The starting design is a 64-residue minibinder with three helices, and its target is a rubrerythrin diiron-binding domain-containing protein. The binder's second helix lies along a largely hydrophobic stretch of the target, with salt bridges near both ends. The first and third helices and a loop add contacts around it.

Target sequence: MSLAFSPAELYNIAIAVERRGAAFYDTLARSCQTAEVQKAFLALAAVEHQHIQTFQKLLAAAPKTAGEGADSEEYAGYFKALVDSSVFNDDLATSELVTQVDSDAQALEVGIGAEKDSILFYEQLRDIIAGDASDDINRIISEEKAHLRTLVEIKNRIK

Starting binder sequence: MDEKIIKEIDKLYKKQKKKLKENYSFRGVIFLILAPYLLKKYRKYGFSKEEAEQGLKILKKFIN

Folding the sequences together gives this model.
């Protein structure tokens, strides 16, 4: 099976995804009207930060090969800079999200979609990575599924 | 090197960026993280045909 990504590259990509997820949930929390929904999104943003720490540990422990490790870190740095500094962060993530959300129910629906998309991403990551790292990824998938269930339960209660 | 696949990824990137402006989705965000990374890696190291096809296959899971 050919692999387009090394484990170190995938961990750096996961960190970028988690940073965007934290910003995403912070934005949803600011768009919400009730304290319960705001607190739910803020709690999810905090979990995304914990996932960043998990992937940082995995990155530090990842096997290094001459040349590939340094090149992977260079690409991860470039990728992070692209995601963090881009017009995408300022124009697409926040402005479009705010215009599409005008109720707590809509915020929850967008959040439910994001949890589903995060699960999809981590399932791809798990399929590529084996060994001890797959246990951490499985735990993260389980947490994302629990978050999805929590958001659905809240949405059902307020509709 | 397979320039067709690189052109396909670039075309999909432009399309997904436009779609995200019209209808926000987190999978679109994930796509826009992955695609530039693959393009940069390809330009620096190249991909075999199988690697390029695998990369495109992964990217296509985050369309819509």
């Amino acid at each position: 099976m050919s692999l387009a990504f090394s484990p170190a590259e995938l961990y750096n990509i996961a960190i970028a995804v988690e940073r965007r997820g934290a910003a995403f949930y912070d934005t949803l929390a600011r768009s919400c009207q009730t304290a319960e929904v705001q607190k739910a999104f803020l709690a999810l943003a905090a979990v995304e930060h914990q996932h960043i720490q998990t992937f940082q540990k995995l990155l530090a422990a990842a096997p290094k090969t001459a040349g590939e490790g340094a090149d992977s870190e260079e690409y991860a740095g470039y990728f992070k800079a692209l995601v963090d500094s881009s017009v995408f962060n300022d124009d697409l993530a926040t402005s479009e999200l705010v215009t599409q959300v005008d109720s707590d129910a809509q915020a929850l629906e967008v959040g439910i979609g994001a949890e589903k998309d995060s699960i999809l991403f981590y399932e791809q990551l798990r399929d590529i990575i084996a060994g001890d790292a797959s246990d951490d990824i499985n735990r993260i998938i389980s947490e994302e599924k629990a978050h999805l269930r929590t958001l659905v339960e809240i949405k059902n209660r307020i509709k | 090197m397979d320039e067709k696949i690189i052109k396909e990824i670039d075309k999909l990137y432009k399309k997904q960026k436009k779609k995200l402006k019209e209808n926000y989705s987190f999978r679109g965000v994930i796509f826009l993280i992955l695609a530039p990374y693959l393009l940069k890696k390809y330009r620096k190291y190249g991909f075999s045909k199988e690697e390029a096809e695998q990369g495109l296959k992964i990217l296509k899971k985050f369309i819509n």

The structures and binding changes described here are a computer model's predictions rather than experimental observations. Each round mutates the parent sequence, meaning the best design so far, and is compared with it.

## Round 1: Positions 3 and 20

The first helix receives E to K at position 3 and L to A at position 20. E3 has no stable contact with the target, while L20 rests against the target's F88. Affinity is expected to stay about the same, so the parent sequence stands. A20 only grazes the target's L92, suggesting that the leucine's contact contributes little.

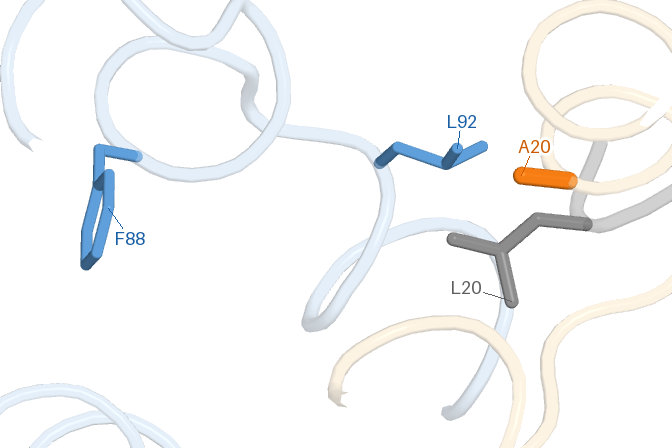
L to A at position 20 near target F88 and L92, with the old side chain in gray, the new one in orange and target residues in blue. The close-ups each come from a single predicted structure, whose polar contacts are dashed; only those that persist from model to model count as bonds in the text.

## Round 2: Positions 26 and 27

At the start of the second helix come F to Y at position 26 and R to Y at position 27. F26 nestles among target V17, R20, G21, F24, A114 and D117, and R27 forms a salt bridge with that same D117. The pair is expected to reduce affinity sharply and is dropped.

Of those target partners, Y26 keeps only D117. Y27 reaches target L120, F121 and Q124 but has no charge to pair with the aspartate. Lost packing, the lost salt bridge or both could be responsible.

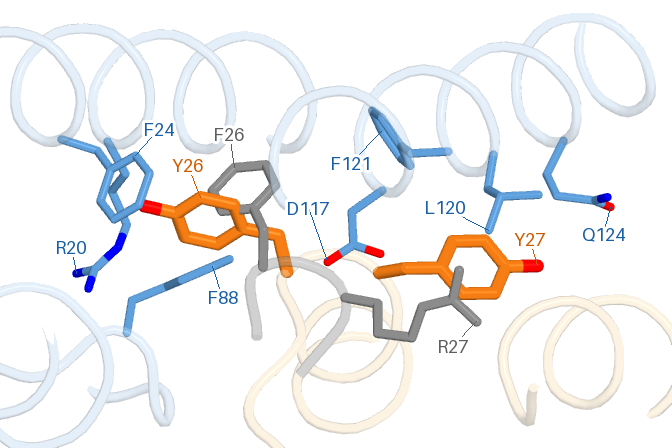
F to Y at position 26 and R to Y at position 27, with target R20, F24, D117 and F121.

## Round 3: Position 51

E to R at position 51 reverses the charge of a third-helix residue that brushes target S2, L3 and A4. This is expected to hurt badly, so the glutamate stays. R51 lies against target L3 and A4 and hydrogen bonds to the backbone of L3. Distant contacts also rearrange, but the local gains do not explain the penalty.

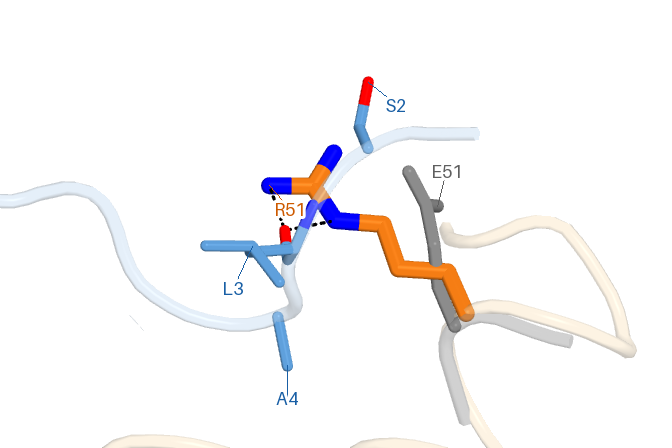
E to R at position 51 beside target S2, L3 and A4.

## Round 4: Position 33

The mutation is I to R at position 33, where the second helix meets target A16, V17 and F79. It is expected to reduce affinity and is set aside. The binder shifts, with R33 touching target L82 and hydrogen bonding to S85 instead. A charged group is probably a poor match for the isoleucine's greasy patch.

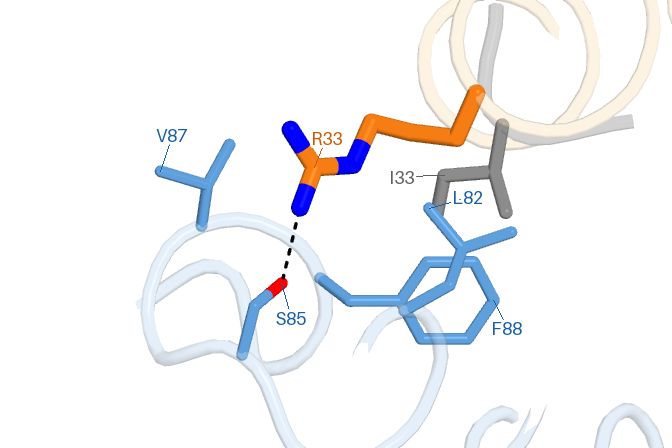
I to R at position 33 near target L82, S85 and F88, with the old binder overlaid on the new pose.

## Round 5: Positions 41 and 44

Farther along that helix come K to N at position 41 and K to A at position 44. K41 forms a salt bridge with target E9 and a hydrogen bond to the backbone of A4, while K44 pairs with target E74 and touches Y75.

Together they are expected to hurt greatly, and neither is kept. The variant cannot be placed reliably on the target, so its contacts are unknown. Removing positive charges that face glutamates is a plausible cause.

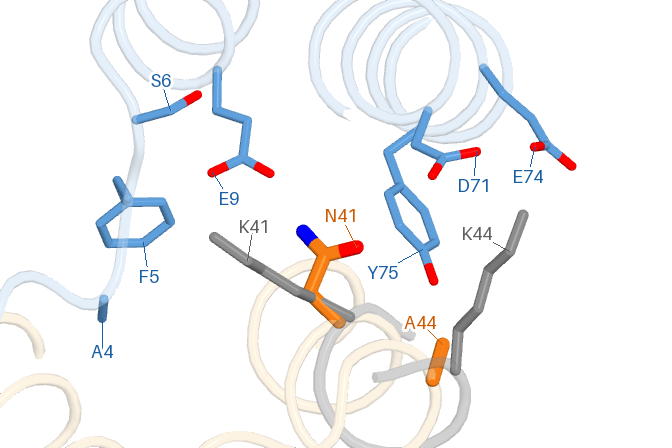
K to N at position 41 and K to A at position 44, overlaid on the parent's pose near target A4, E9, E74 and Y75.

## Round 6: Position 37

Y to A at position 37 removes a second-helix ring that contacts target F5, E9, I13, Y75 and F79. The mutation is expected to enhance affinity and enters the parent sequence.

A37 still touches target F5 and F79. Nearby, binder L38 gains contact with target L3, and binder K40 hydrogen bonds to target Y78. The tyrosine may have been crowding the interface, with alanine letting the helix settle more comfortably.

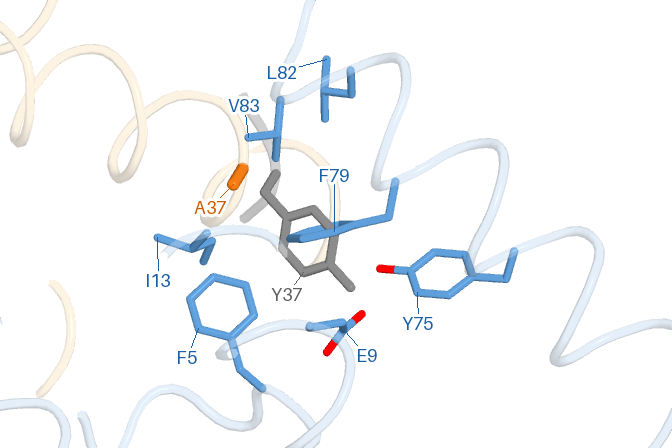
Y to A at position 37 among target F5, E9, I13, Y75 and F79.

## Round 7: Positions 33 and 42

This round combines I to H at position 33 with Y to F at position 42, both in the second helix. I33 now sits against target A16, V17 and F88, and Y42 skims target L3. The combination is expected to hurt and is discarded.

H33 keeps the same neighbors, while F42 makes no lasting contact. A polar ring in a hydrophobic patch would echo the arginine result, although position 42 may share the blame.

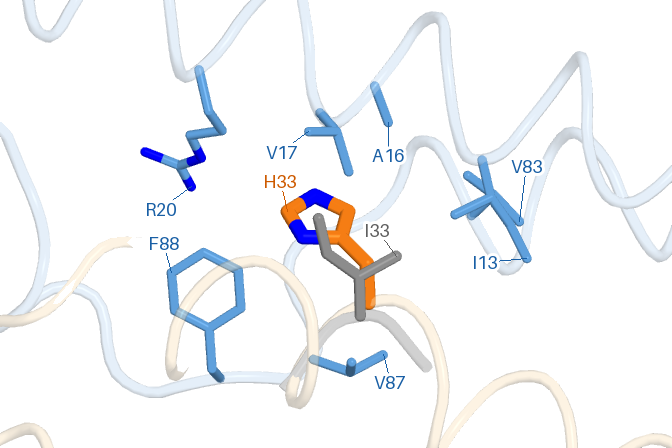
I to H at position 33 with target A16, V17 and F88.

## Round 8: Positions 54 and 62

The third helix takes Q to N at position 54 and F to V at position 62. Q54 lightly touches target S2 and L3, and F62 leans on target L120, F121 and Q124. Little change in affinity is expected, and the parent sequence is retained.

N54 hydrogen bonds to the backbone of target S2, while V62 hardly reaches target F121 and Q124. Either the ring is dispensable or the two effects offset each other.

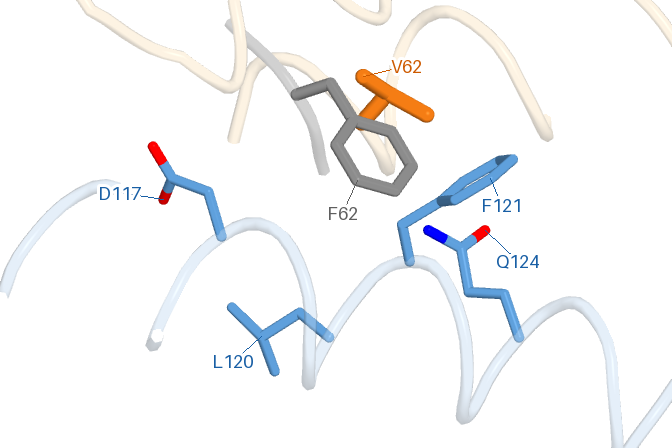
F to V at position 62 facing target L120, F121 and Q124.

## Round 9: Positions 26 and 36

Next are F to R at position 26 and P to S at position 36. F26 contacts target V17, R20, G21, A114 and D117, whereas P36 just brushes target L82 and V87. These mutations are expected to help, and both are carried forward.

R26 stays against target A114 and D117, adding a salt bridge to E48 and a hydrogen bond to S118. S36 only grazes target S86. Arginine's long stem and charged tip seem to suit this mixed pocket, but removing a proline from the middle of the second helix could also explain the gain.

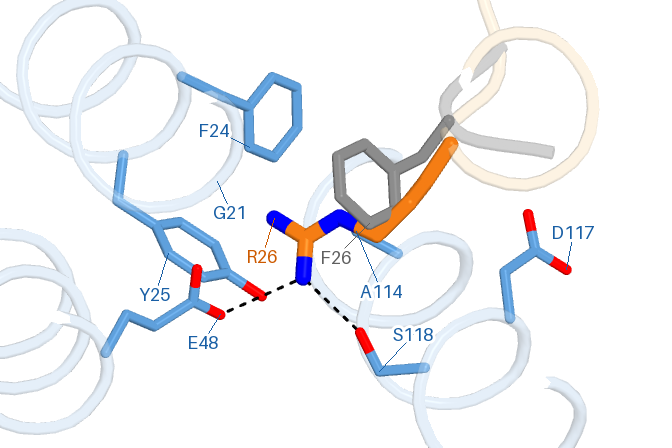
F to R at position 26 with target E48, A114, D117 and S118.

## Round 10: Position 26

R to M at position 26 replaces the side chain that bonds to target E48 and S118. Predicted affinity is essentially unchanged, and arginine remains. M26 fits against target G21, F24 and A114. The salt bridge therefore looks optional, with a long hydrophobic side chain apparently able to compensate through packing.

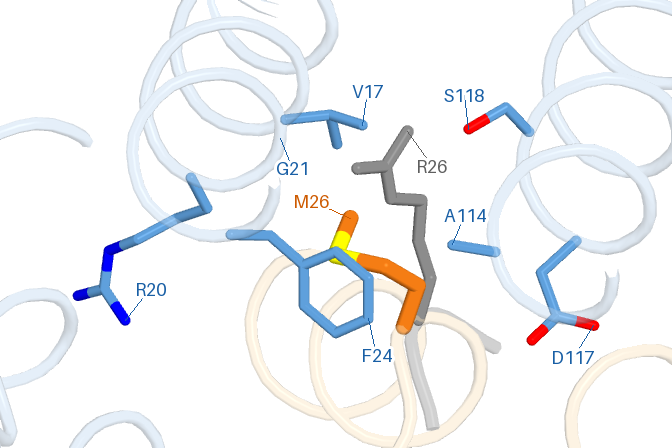
R to M at position 26 with target G21, F24, A114 and S118.

## Round 11: Positions 20 and 61

Here L to K at position 20 accompanies K to Y at position 61. L20 by now has no persistent target contact, and K61, in the third helix, touches target Q124. The pair is expected to reduce affinity substantially and is not adopted.

K20 makes no stable contact either, and Y61 still meets target Q124. The binder's loop residue Y24 loses its hold on target F24 and L97, which may matter, but the mutated sites offer no clear explanation.

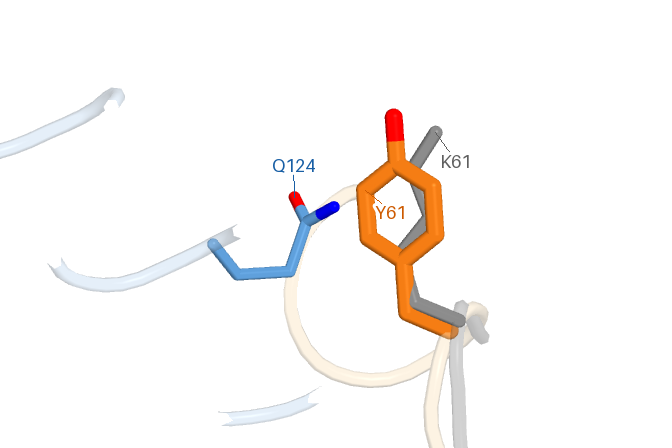
K to Y at position 61 beside target Q124.

## Round 12: Positions 40 and 44

The mutations are K to M at position 40 and K to R at position 44, whose lysines touch target L82 and Y78, respectively. The expected effect is neutral, leaving the parent sequence as it is. M40 spreads across target Y75, Y78, F79 and L82, while R44 has only slight contact with Y78. Touching more residues does not necessarily raise predicted affinity.

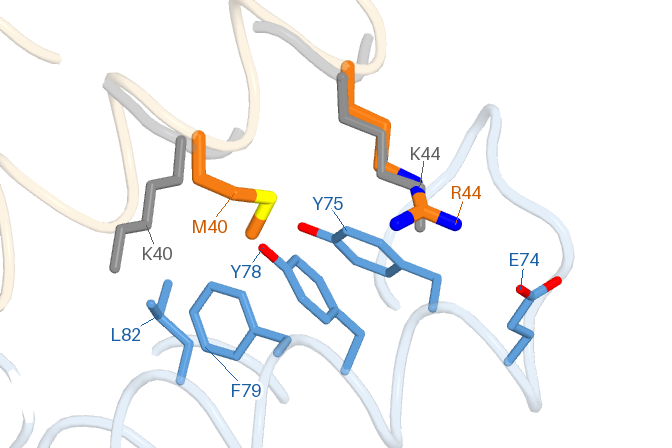
K to M at position 40 and K to R at position 44, with target Y75, Y78, F79 and L82.

## Round 13: Position 26

R to A at position 26 shortens the side chain that reaches target E48 and S118 to a methyl group. This is expected to reduce affinity, so arginine is kept. A26 still touches target A114 and D117, but supplies neither arginine's polar bonds nor methionine's wider packing. The pocket probably needs filling.

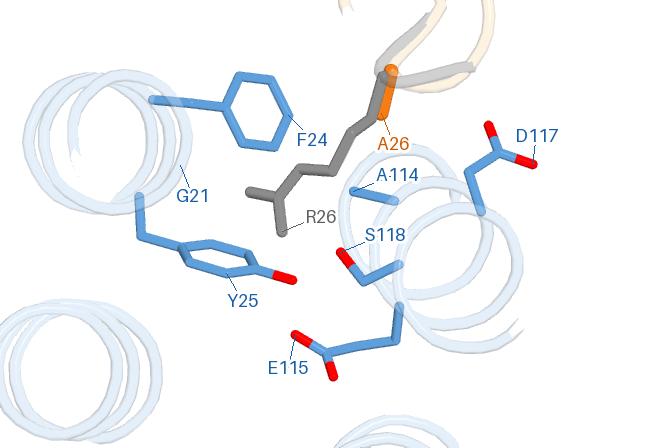
R to A at position 26 with target A114, D117 and S118.

## Round 14: Positions 24 and 62

Y to M at position 24 is paired with F to W at position 62. Y24 lies against target F24 and L97, and F62 against target L120, F121 and Q124. The mutations are expected to hurt, and both are left behind.

M24 moves to target S95 and E96. W62 keeps its predecessor's partners and adds a hydrogen bond to target Q124, but binder I58 and K61 lose contacts. The cost could come from the loop's missing ring or from tryptophan's bulk.

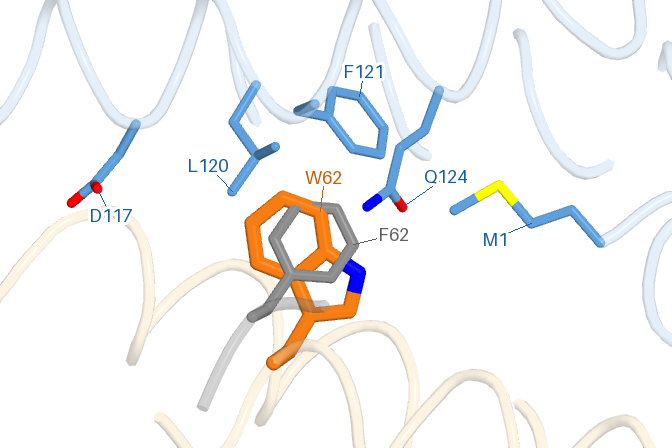
F to W at position 62 facing target L120, F121 and Q124.

## Round 15: Positions 48 and 51

This round makes S to T at position 48 and E to S at position 51. S48 is a loop residue without a regular target partner, and E51 skims target S2, L3 and A4. Expected to enhance affinity, the pair joins the parent sequence.

Neither new residue engages the target more than before. However, binder L38 and Q54 gain contact with target A4, and binder I58 with target F5. A smaller residue at 51 may let the target's N-terminal segment tuck closer, though the threonine's contribution cannot be separated out.

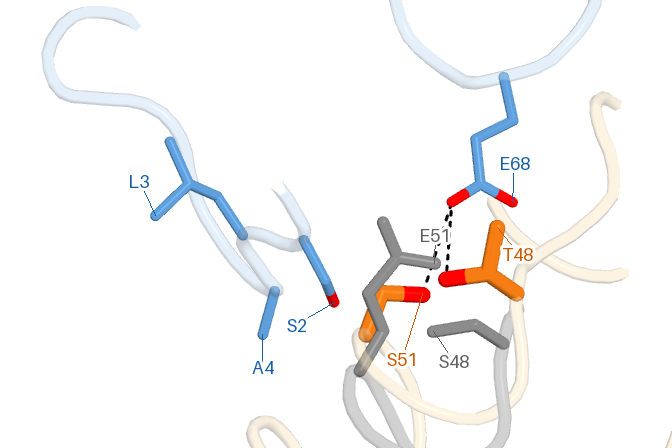
E to S at position 51 and S to T at position 48, with target S2, L3, A4 and E68.

## Round 16: Positions 37 and 38

The second helix receives A to L at position 37 and L to Y at position 38. A37 touches target F79, and L38 rests on target A4 and F5. This is expected to hurt severely, and the parent sequence stands. No dependable binding arrangement emerges. Crowding would fit the earlier benefit of shrinking position 37, but either larger residue could be responsible.

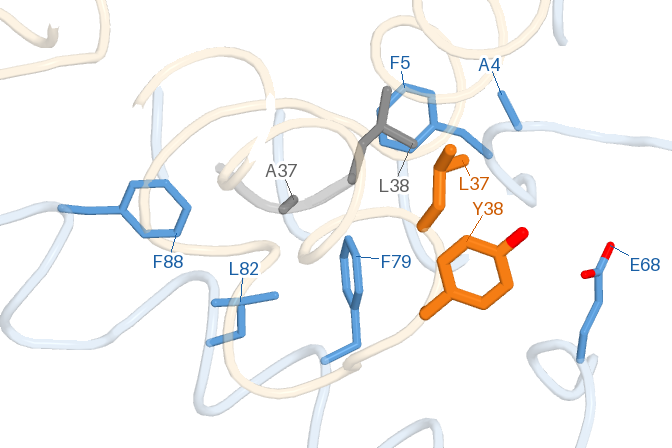
A to L at position 37 and L to Y at position 38, overlaid on the parent's pose near target A4, F5 and F79.

## Round 17: Position 55

G to V at position 55 adds a side chain where the third helix just meets target A4. It is expected to reduce affinity, so glycine stays. V55 presses against target A4 and F5, while binder L34 loses its contact with F5 and binder L38 its contact with A4. Valine seems to wedge into space that the target was already using.

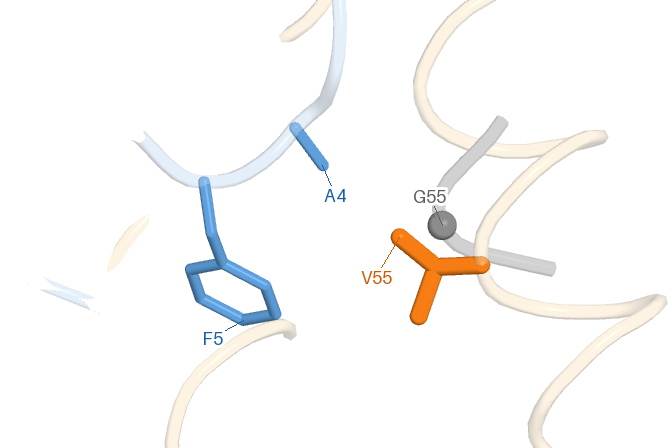
G to V at position 55 beside target A4 and F5.

## Round 18: Position 41

K to N at position 41 now appears alone, replacing the lysine that bonds to target E9 and the backbone of A4. The mutation is expected to reduce affinity greatly and is rejected.

N41 hydrogen bonds to target E9 and Y75, but the salt bridge and backbone bond are gone. Lysine's charge and reach probably matter here, and their loss could be enough to account for round 5.

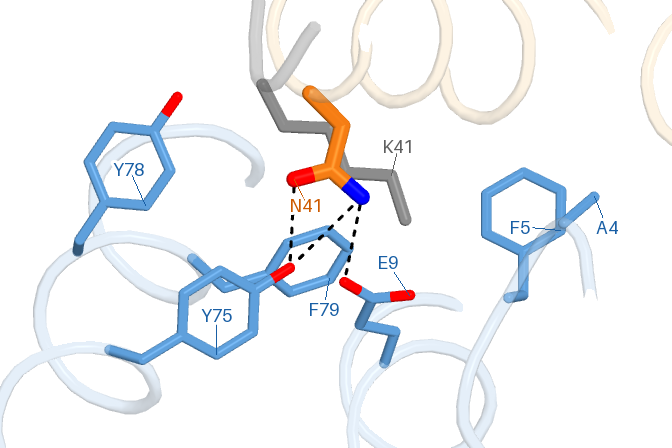
K to N at position 41 with target A4, E9 and Y75.

## The resulting design

The best design carries F to R at position 26, P to S at position 36, Y to A at position 37, S to T at position 48 and E to S at position 51. Together, these mutations are expected to enhance affinity greatly over the start, and the interface is predicted with confidence.

Final binder sequence: MDEKIIKEIDKLYKKQKKKLKENYSRRGVIFLILASALLKKYRKYGFTKESAEQGLKILKKFIN

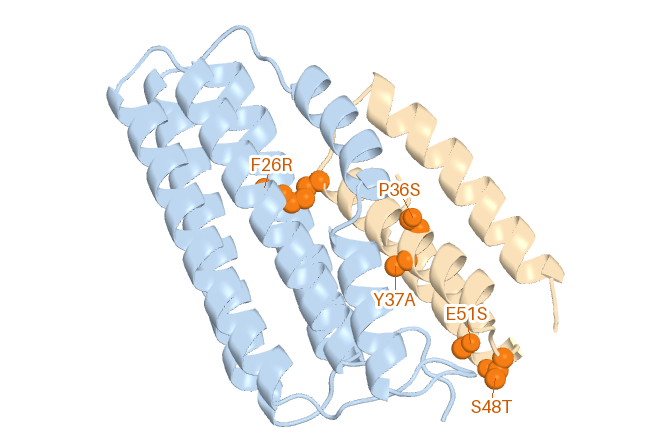
The whole final complex, with the target in pale blue, the binder in pale orange and side chains that differ from the start as orange spheres.

## What this target wants

The predictions favor a helix with a hydrophobic middle and positive charges near its ends. Binder I30, I33, L34, A37 and L38 cover the surface formed by target F5, I13, V17, F79, F88 and F121. At one end, binder K41 pairs with target E9, the charge interaction with the clearest support. At the other, binder R27 pairs with target D117, and position 26 does better with a long side chain, arginine or methionine, than with alanine.

Around this core, binder Y24 meets target F24, and binder Q54, I58, K61 and F62 add third-helix contacts. Small residues are favored where the fit looks tight: alanine at 37, glycine at 55 and possibly serine at 51. The predictions argue against bulk at those positions, against charged and perhaps other polar residues at 33, and against trading the lysine at 41 for a short, neutral side chain.